Designing a nanobody against a DUF1659 domain-containing protein

A surface that mixes hydrocarbon with charge poses a chemical problem: a binder must cover the nonpolar side chains without stranding the charged ones away from water. The site on this DUF1659 domain-containing protein from Clostridiaceae was such a surface, a helix bearing isoleucines, leucines and aspartates beside a short loop. All structures and binding outcomes described here came from computational prediction, and none from experiment.

Target sequence: MPVNVTPLDSKLKITFSLGTDSNGKEMTQVKTYTGIKASAADEDVYSIADILTSLQSNDVIRVGRLDEKEMTQA

Starting nanobody: QVQLVESGGGLVQPGGSLRLSCAASGFTSSNSHMTWVRQAPGKGPEWIAVITLNGVEFRTDSTKGRFTISRDNAKNTLYLQMTSLKPEDTALYYCAKYSLIRGEFDYRGPGTQVTVSS

The predicted pose of the binder on its target:
Amino acid sequence: MPVNVTPLDSKLKITFSLGTDSNGKEMTQVKTYTGIKASAADEDVYSIADILTSLQSNDVIRVGRLDEKEMTQA
Amino acid sequence: QVQLVESGGGLVQPGGSLRLSCAASGFTSSNSHMTWVRQAPGKGPEWIAVITLNGVEFRTDSTKGRFTISRDNAKNTLYLQMTSLKPEDTALYYCAKYSLIRGEFDYRGPGTQVTVSS
């Protein structure tokens, strides 16, 4: 049975450091940015991350990309 | 000399639309990452949308798809199309140029005021 696969918009996930708590444990915040075209090249997606991180002062721990597909019966 | 000049702001009722313009001079805007930022009184700056030098557009979730960034290369001009405006959209809106060499924004315009009031 054939399956149609449709790429959905990608998401950009950036993990920021919020500093350390009173016990010395690193506090983090994950921000997820939706609405990235599935066809966007990774280099452009990373450029968006660079732009977003330059607009704030917290250190960046990780930059990630999530891709999603929808599957339906043909 | 790098210069950015915004226009198109004003007083509008809730539900209205505006198109903001950012006229660039002294550089080719399509060779830079460009962004729109807003700042409401007493608040810090809030990023709204970016367009990369390769033309990839990205918008903040907080405006729920109501604002769209675009660029007209022939006019060296960046746009922000705003629809379904709400009172919380009231702010000074400005555009900014990203320096690939410095890894940060190096120029911004003076901004254009958008006021959404019933």
């Amino acid at each position: 049975m054939p399956v149609n696969v449709t790429p959905l918009d990608s998401k950009l996930k950036i993990t920021f450091s919020l500093g350390t708590d009173s016990n010395g444990k690193e506090m983090t915040q994950v921000k997820t940015y939706t609405g990235i075209k599935a066809s966007a090249a990774d280099e452009d997606v990373y450029s968006i991350a660079d732009i977003l991180t330059s607009l704030q002062s917290n250190d960046v721990i990780r930059v990630g990309r999530l891709d999603e597909k929808e599957m339906t019966q043909a | 000399q790098v210069q950015l000049v915004e226009s198109g702001g004003g007083l509008v009722q809730p539900g209205g639309s505006l198109r903001l313009s950012c006229a660039a001079s002294g550089f080719t805007s399509s060779n830079s990452h460009m962004t729109w930022v807003r700042q409401a009184p007493g608040k810090g700056p809030e990023w709204i949308a970016v367009i990369t030098l390769n033309g990839v557009e990205f918008r903040t979730d907080s405006t729920k798809g109501r604002f769209t960034i675009s660029r007209d290369n022939a006019k060296n001009t960046l746009y922000l199309q705003m629809t379904s405006l709400k009172p919380e959209d009231t702010a000074l809106y400005y555009c900014a140029k990203y320096s690939l060499i410095r890894g940060e924004f190096d120029y911004r315009g003076p901004g254009t005021q958008v006021t959404v009031s019933s």

Residues are numbered sequentially along each chain, not by an antibody scheme. Every substitution was made in the nanobody, starting from the best design so far, called the incumbent.

Design 1. Ser32Ile and His33Asp altered CDR1, where Ser32 had no steady contact and His33 lay against target Ser47 and Ile51. The pair was predicted to weaken binding. No reliable pose emerged, perhaps because a carboxylate suited the neighborhood of target Ile51 poorly.

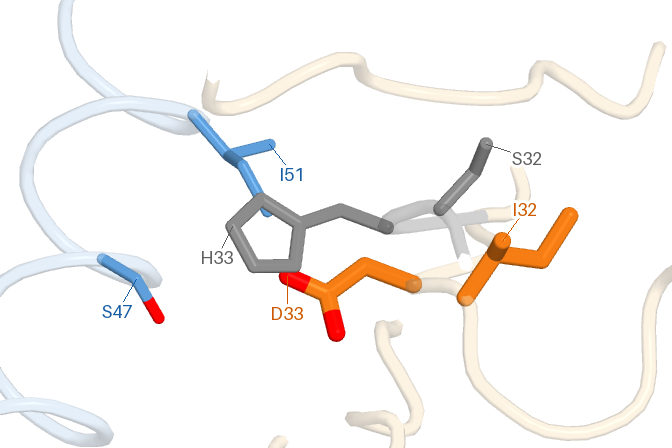
Ser32Ile and His33Asp near target Ser47 and Ile51, with old side chains gray, new ones orange and target residues blue. Here and below, any dashes link polar atoms that lie close in one sampled model; some don't hold up in repeat predictions, and the text doesn't count them.

Design 2. Tyr98Phe and Gly103Lys altered CDR3, where Tyr98 touched target Ile51 and Gly103 had no lasting partner. Predicted binding was stronger, and this design became the incumbent. Phe98 met target Asp50, Ile51 and Ser54, while Lys103 formed a salt bridge with Asp50. Either broader packing or charge pairing could have supplied the gain.

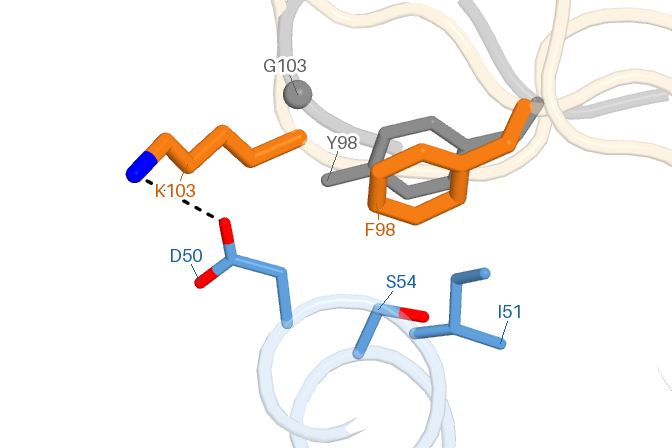
Tyr98Phe and Gly103Lys with target Asp50, Ile51 and Ser54.

Design 3. Asn54Arg and Phe58Val changed CDR2. Asn54 had hydrogen-bonded to target Asp44, and Phe58 had covered target Tyr33, Gly35, Ile36 and Ile48. The design underperformed in silico. Arg54 touched Asp44 without the hydrogen bond, and Val58 reached only the two isoleucines, so both losses may have mattered.

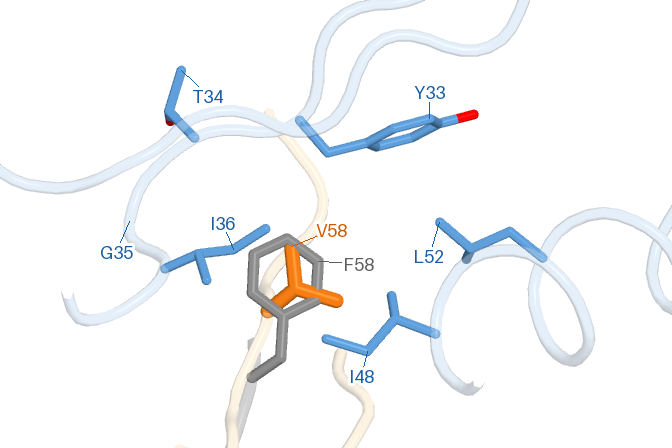
Phe58Val with target Tyr33, Gly35, Ile36 and Ile48.

Design 4. Val56Tyr replaced a neighbor of target Asp44, and Phe105Asn a ring resting on target Ile51 and Leu55. The result was expected to be a weaker binder. Tyr56 packed more widely and hydrogen-bonded to the backbone of target Lys37, but Asn105 only grazed Leu55. Looser CDR3 packing may have outweighed the new contacts.

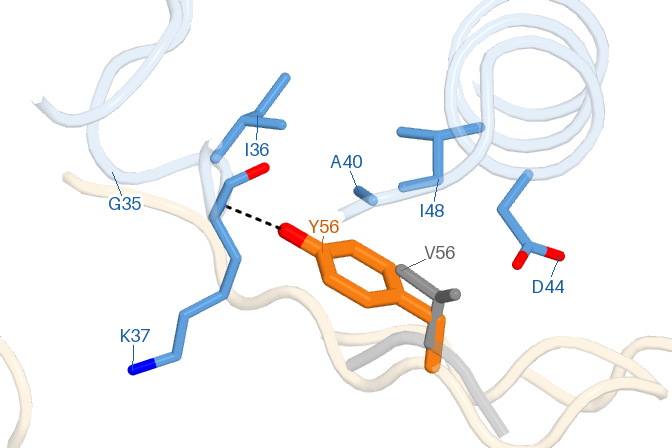
Val56Tyr with target Lys37, Ala40, Asp44 and Ile48.

Design 5. Thr52Ser changed a hydrogen-bond partner of target Asp44, while Phe105Leu changed the ring on target Ile51 and Leu55. Predicted binding was weaker. Ser52 still touched Asp44 but lost the bond, and Leu105 brushed target Ser54 and Leu55. This comparison could not apportion the cost.

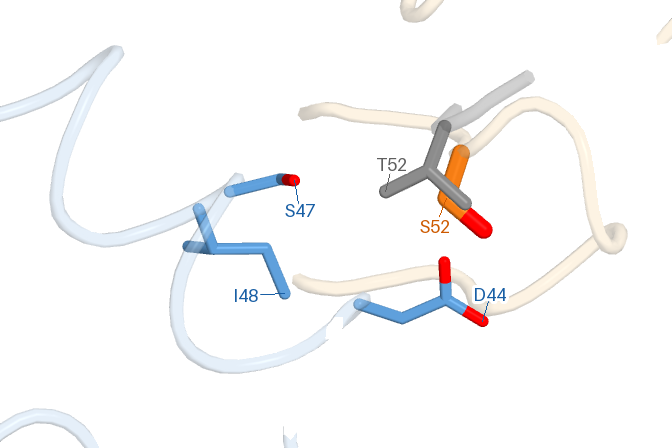
Thr52Ser with target Asp44, Ser47 and Ile48.

Design 6. Phe58Asn alone replaced the ring spanning the target's loop and Ile48. It was predicted to weaken binding. Asn58 kept the Ile48 contact and hydrogen-bonded to the backbone of target Thr34, which apparently did not repay the lost aromatic packing.

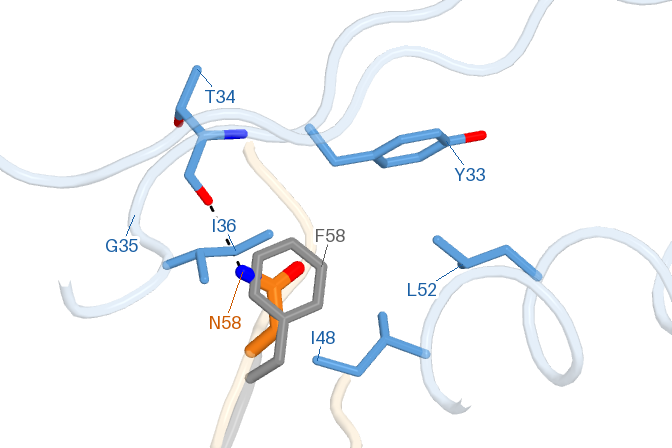
Phe58Asn with target Tyr33 through Ile36 and Ile48.

Design 7. Thr52Leu replaced the threonine bonded to target Asp44, and Glu57Thr a residue without steady contact. The design outperformed the incumbent in silico and succeeded it. Leu52 lay across target Asp44, Ser47 and Ile48, while Thr57 remained unengaged. Wider nonpolar packing probably helped, although removing a negative charge near an acidic site might also have contributed.

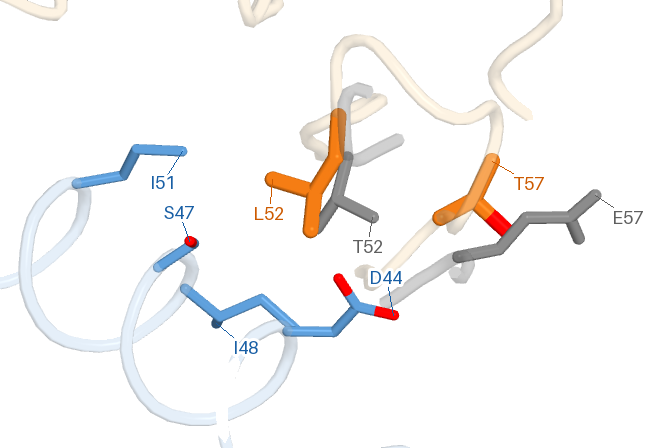
Thr52Leu and Glu57Thr with target Asp44, Ser47, Ile48 and Ile51.

Design 8. Phe58Leu put a branched chain in place of the ring touching target Tyr33 through Ile36 and Ile48. Predicted binding was far weaker. The nanobody could not be placed with confidence, suggesting that hydrophobicity alone did not reproduce the fit of the flat ring.

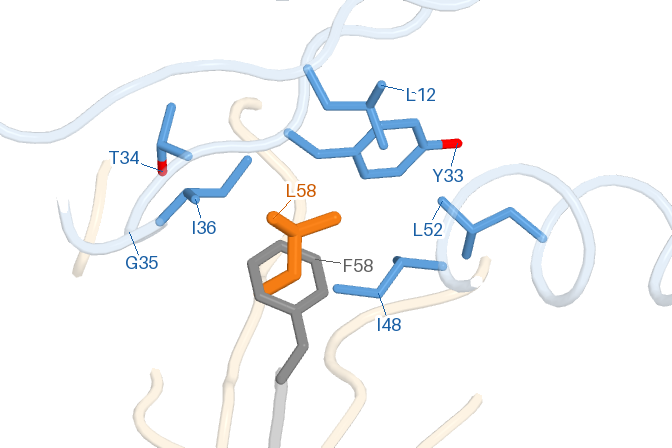
Phe58Leu with target Leu12, Tyr33 through Ile36, Ile48 and Leu52.

Design 9. Phe58Leu and Phe105Leu replaced two rings, one on the target's loop and Ile48, the other on its Ile51 and Leu55. This design underperformed by a wide margin in silico. Leu58 lost target Tyr33 and Thr34, and Leu105 retained only Leu55. Given design 8, Phe58Leu was the likelier cause.

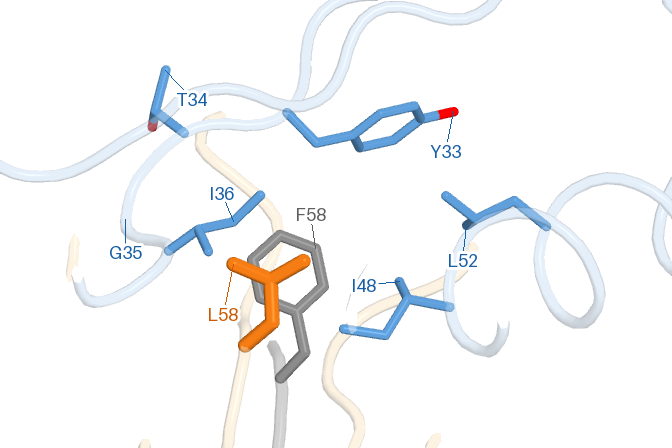
Phe58Leu with target Tyr33 through Ile36 and Ile48.

Design 10. Phe58Gly removed the side chain lying along the target's loop, and Lys103Arg exchanged the cation paired with target Asp50. Together they were predicted to weaken binding. Arg103 preserved the salt bridge, but Gly58 scarcely met the loop. A new backbone hydrogen bond between nanobody Arg59 and target Thr34 seemed insufficient compensation.

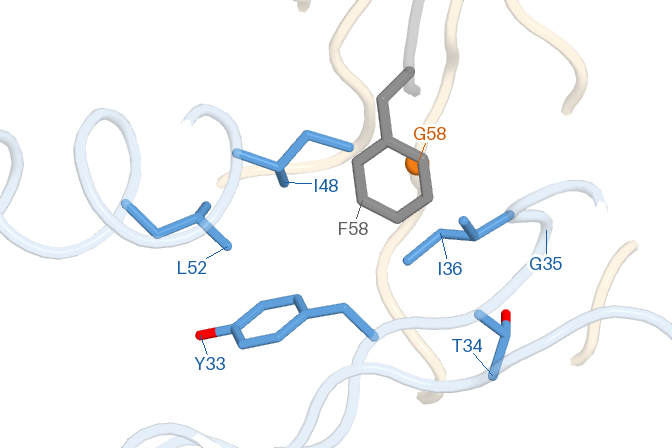
Phe58Gly with target Tyr33 through Ile36 and Ile48.

Design 11. Asn54Leu replaced the amide bonded to target Asp44, and Phe98Met the ring against target Asp50 and Ile51. The variant was expected to be a much weaker binder. It yielded no dependable pose, so contacts could not show whether the missing amide or the missing ring mattered more.

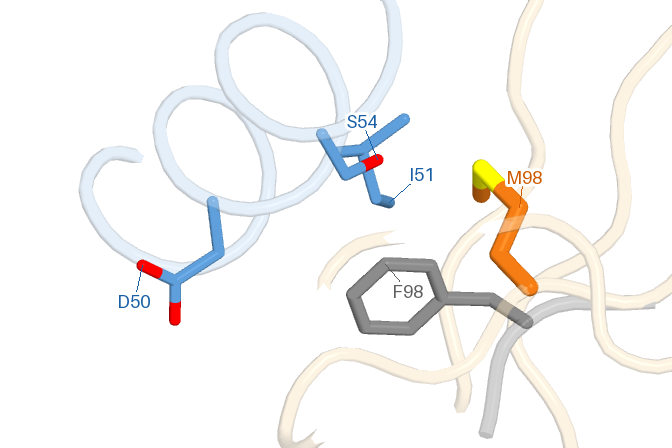
Phe98Met, laid onto the earlier design's pose, with target Asp50, Ile51 and Ser54.

Design 12. Val56Pro changed a residue that skimmed target Asp44, and Lys103Gly the salt-bridge partner of target Asp50. Predicted binding was much weaker, and the bound arrangement was uncertain. Glycine could not pair with the aspartate, and proline may have distorted CDR2.

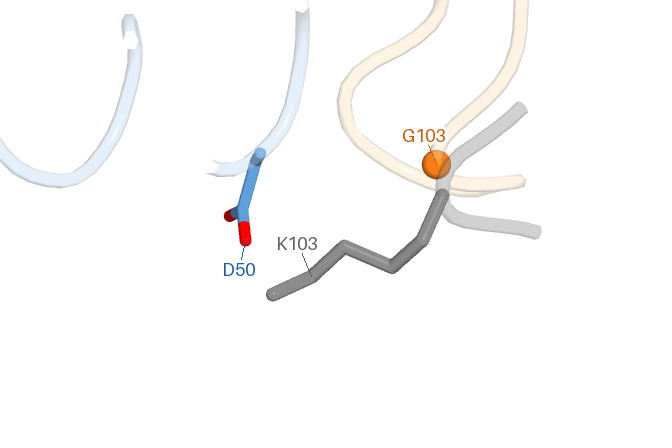
Lys103Gly with target Asp50.

Design 13. Phe105Leu alone replaced the ring on target Ile51 and Leu55. It was predicted to strengthen binding and was carried forward. Leu105 touched only Leu55, but nanobody Thr35 now reached target Ile51, and nanobody Val37 reached target Leu55. The smaller side chain may have let these neighbors settle closer. The losses in designs 5 and 9 therefore probably reflected the accompanying substitutions or, in design 5, the different incumbent.

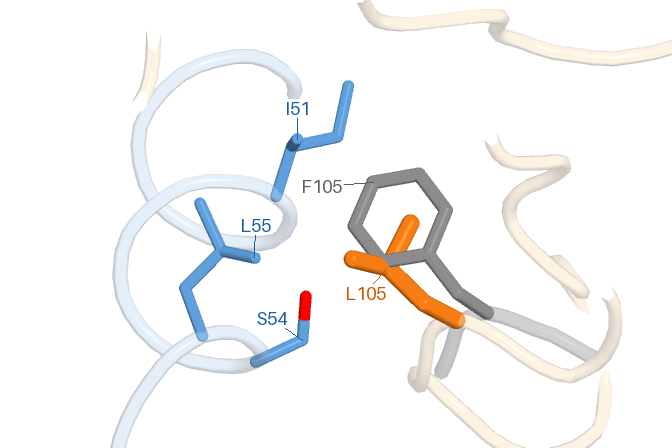
Phe105Leu with target Ile51, Ser54 and Leu55.

Design 14. Asn54Arg changed the hydrogen-bond partner of target Asp44, and Leu105Asp the residue against target Leu55. The design greatly underperformed in silico. Arg54 formed a salt bridge with Asp44, but Asp105 had no steady contact, and nanobody Thr35 and Val50 lost target Ile51. Placing charge beside the nonpolar patch was a plausible cause, though Arg54 may have shared the cost.

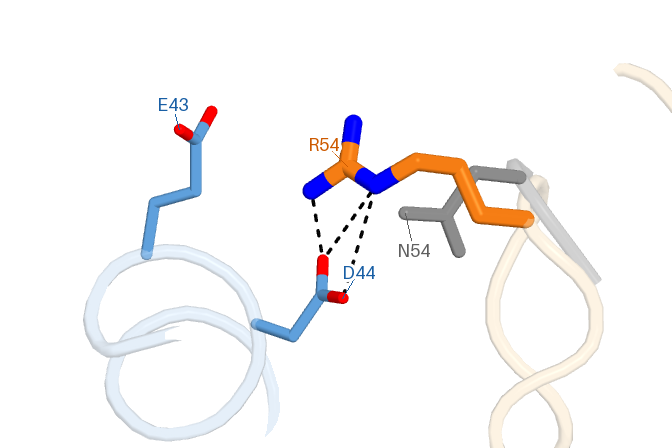
Asn54Arg with target Glu43 and Asp44.

Design 15. Leu52Thr and Phe98Tyr restored two starting residues. Leu52 had touched target Asp44, Ser47 and Ile48, and Phe98 target Asp50 and Ile51. Predicted binding was far weaker. Thr52 and Tyr98 hydrogen-bonded to Asp44 and Asp50 respectively, but Thr52 missed Ser47 and Ile48. Such bonds must displace water, and may have returned less than the lost packing.

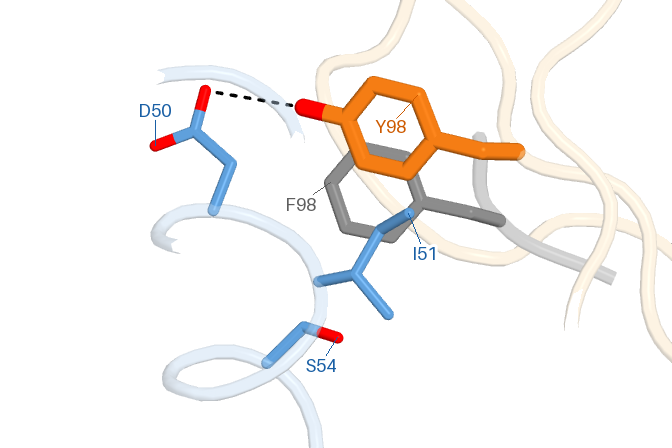
Phe98Tyr with target Asp50, Ile51 and Ser54.

Design 16. Phe58Asn, now in a later incumbent, again replaced the ring over target Tyr33 through Ile36 and Ile48. The result was expected to be a weaker binder. Asn58 touched Ile48 and this time bonded to the backbone of target Gly35. As in design 6, a polar contact seemed a poor exchange for broad coverage.

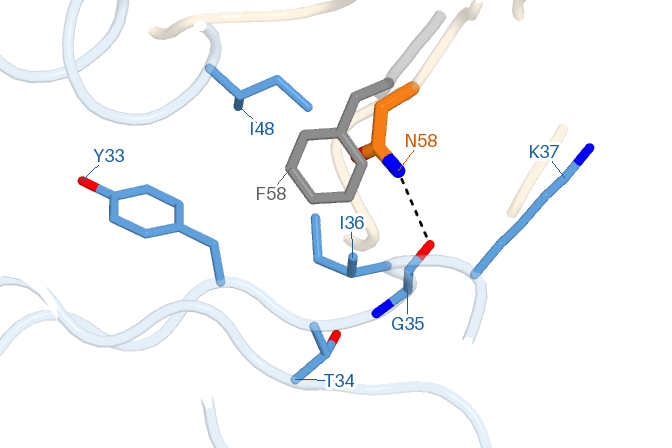
Phe58Asn with target Tyr33 through Lys37 and Ile48.

Design 17. Leu52Val shortened the side chain on target Asp44, Ser47 and Ile48, while Phe98Trp enlarged the ring on target Asp50 and Ile51. The pair was predicted to weaken binding greatly. Val52 reached only Asp44, and Trp98 found no additional partners. Lost reach, added bulk or both could have been responsible.

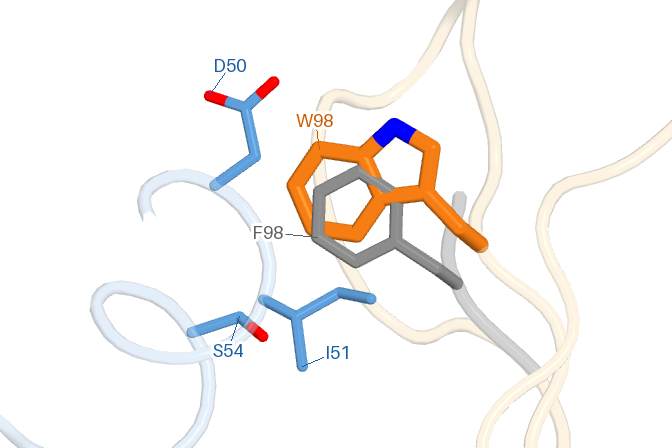
Phe98Trp with target Asp50, Ile51 and Ser54.

The best design overall was design 13, carrying Thr52Leu, Glu57Thr, Tyr98Phe, Gly103Lys and Phe105Leu. Its predicted binding was far stronger than that of the starting nanobody, and its interface was modelled with moderate confidence.

Final nanobody: QVQLVESGGGLVQPGGSLRLSCAASGFTSSNSHMTWVRQAPGKGPEWIAVILLNGVTFRTDSTKGRFTISRDNAKNTLYLQMTSLKPEDTALYYCAKFSLIRKELDYRGPGTQVTVSS

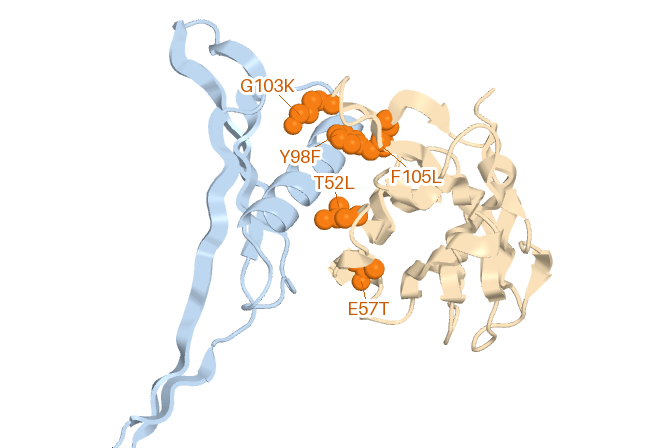
The final complex, with the target pale blue, the nanobody pale orange and side chains that differ from the start as orange spheres.

The predictions favored a binder that covered the target's Ile48, Ile51, Leu52 and Leu55 with largely nonpolar side chains. Nanobody His33, Thr35, Val37, Trp47 and Val50 supplied much of this cover. Single substitutions gave the clearest evidence, favoring phenylalanine at nanobody position 58, against the target's loop, and leucine at 105, against target Leu55. Leucine at 52 and phenylalanine at 98 were also favored, though tested only in paired substitutions. Around this core, the preferred nanobody matched Lys103 with target Asp50, Asn54 with target Asp44, and Asp61 with target Thr34. The predictions argued against giving up the ring at 58 or trading broad packing for a hydrogen bond and, less directly, against aspartate at 33 or a polar side chain at 105.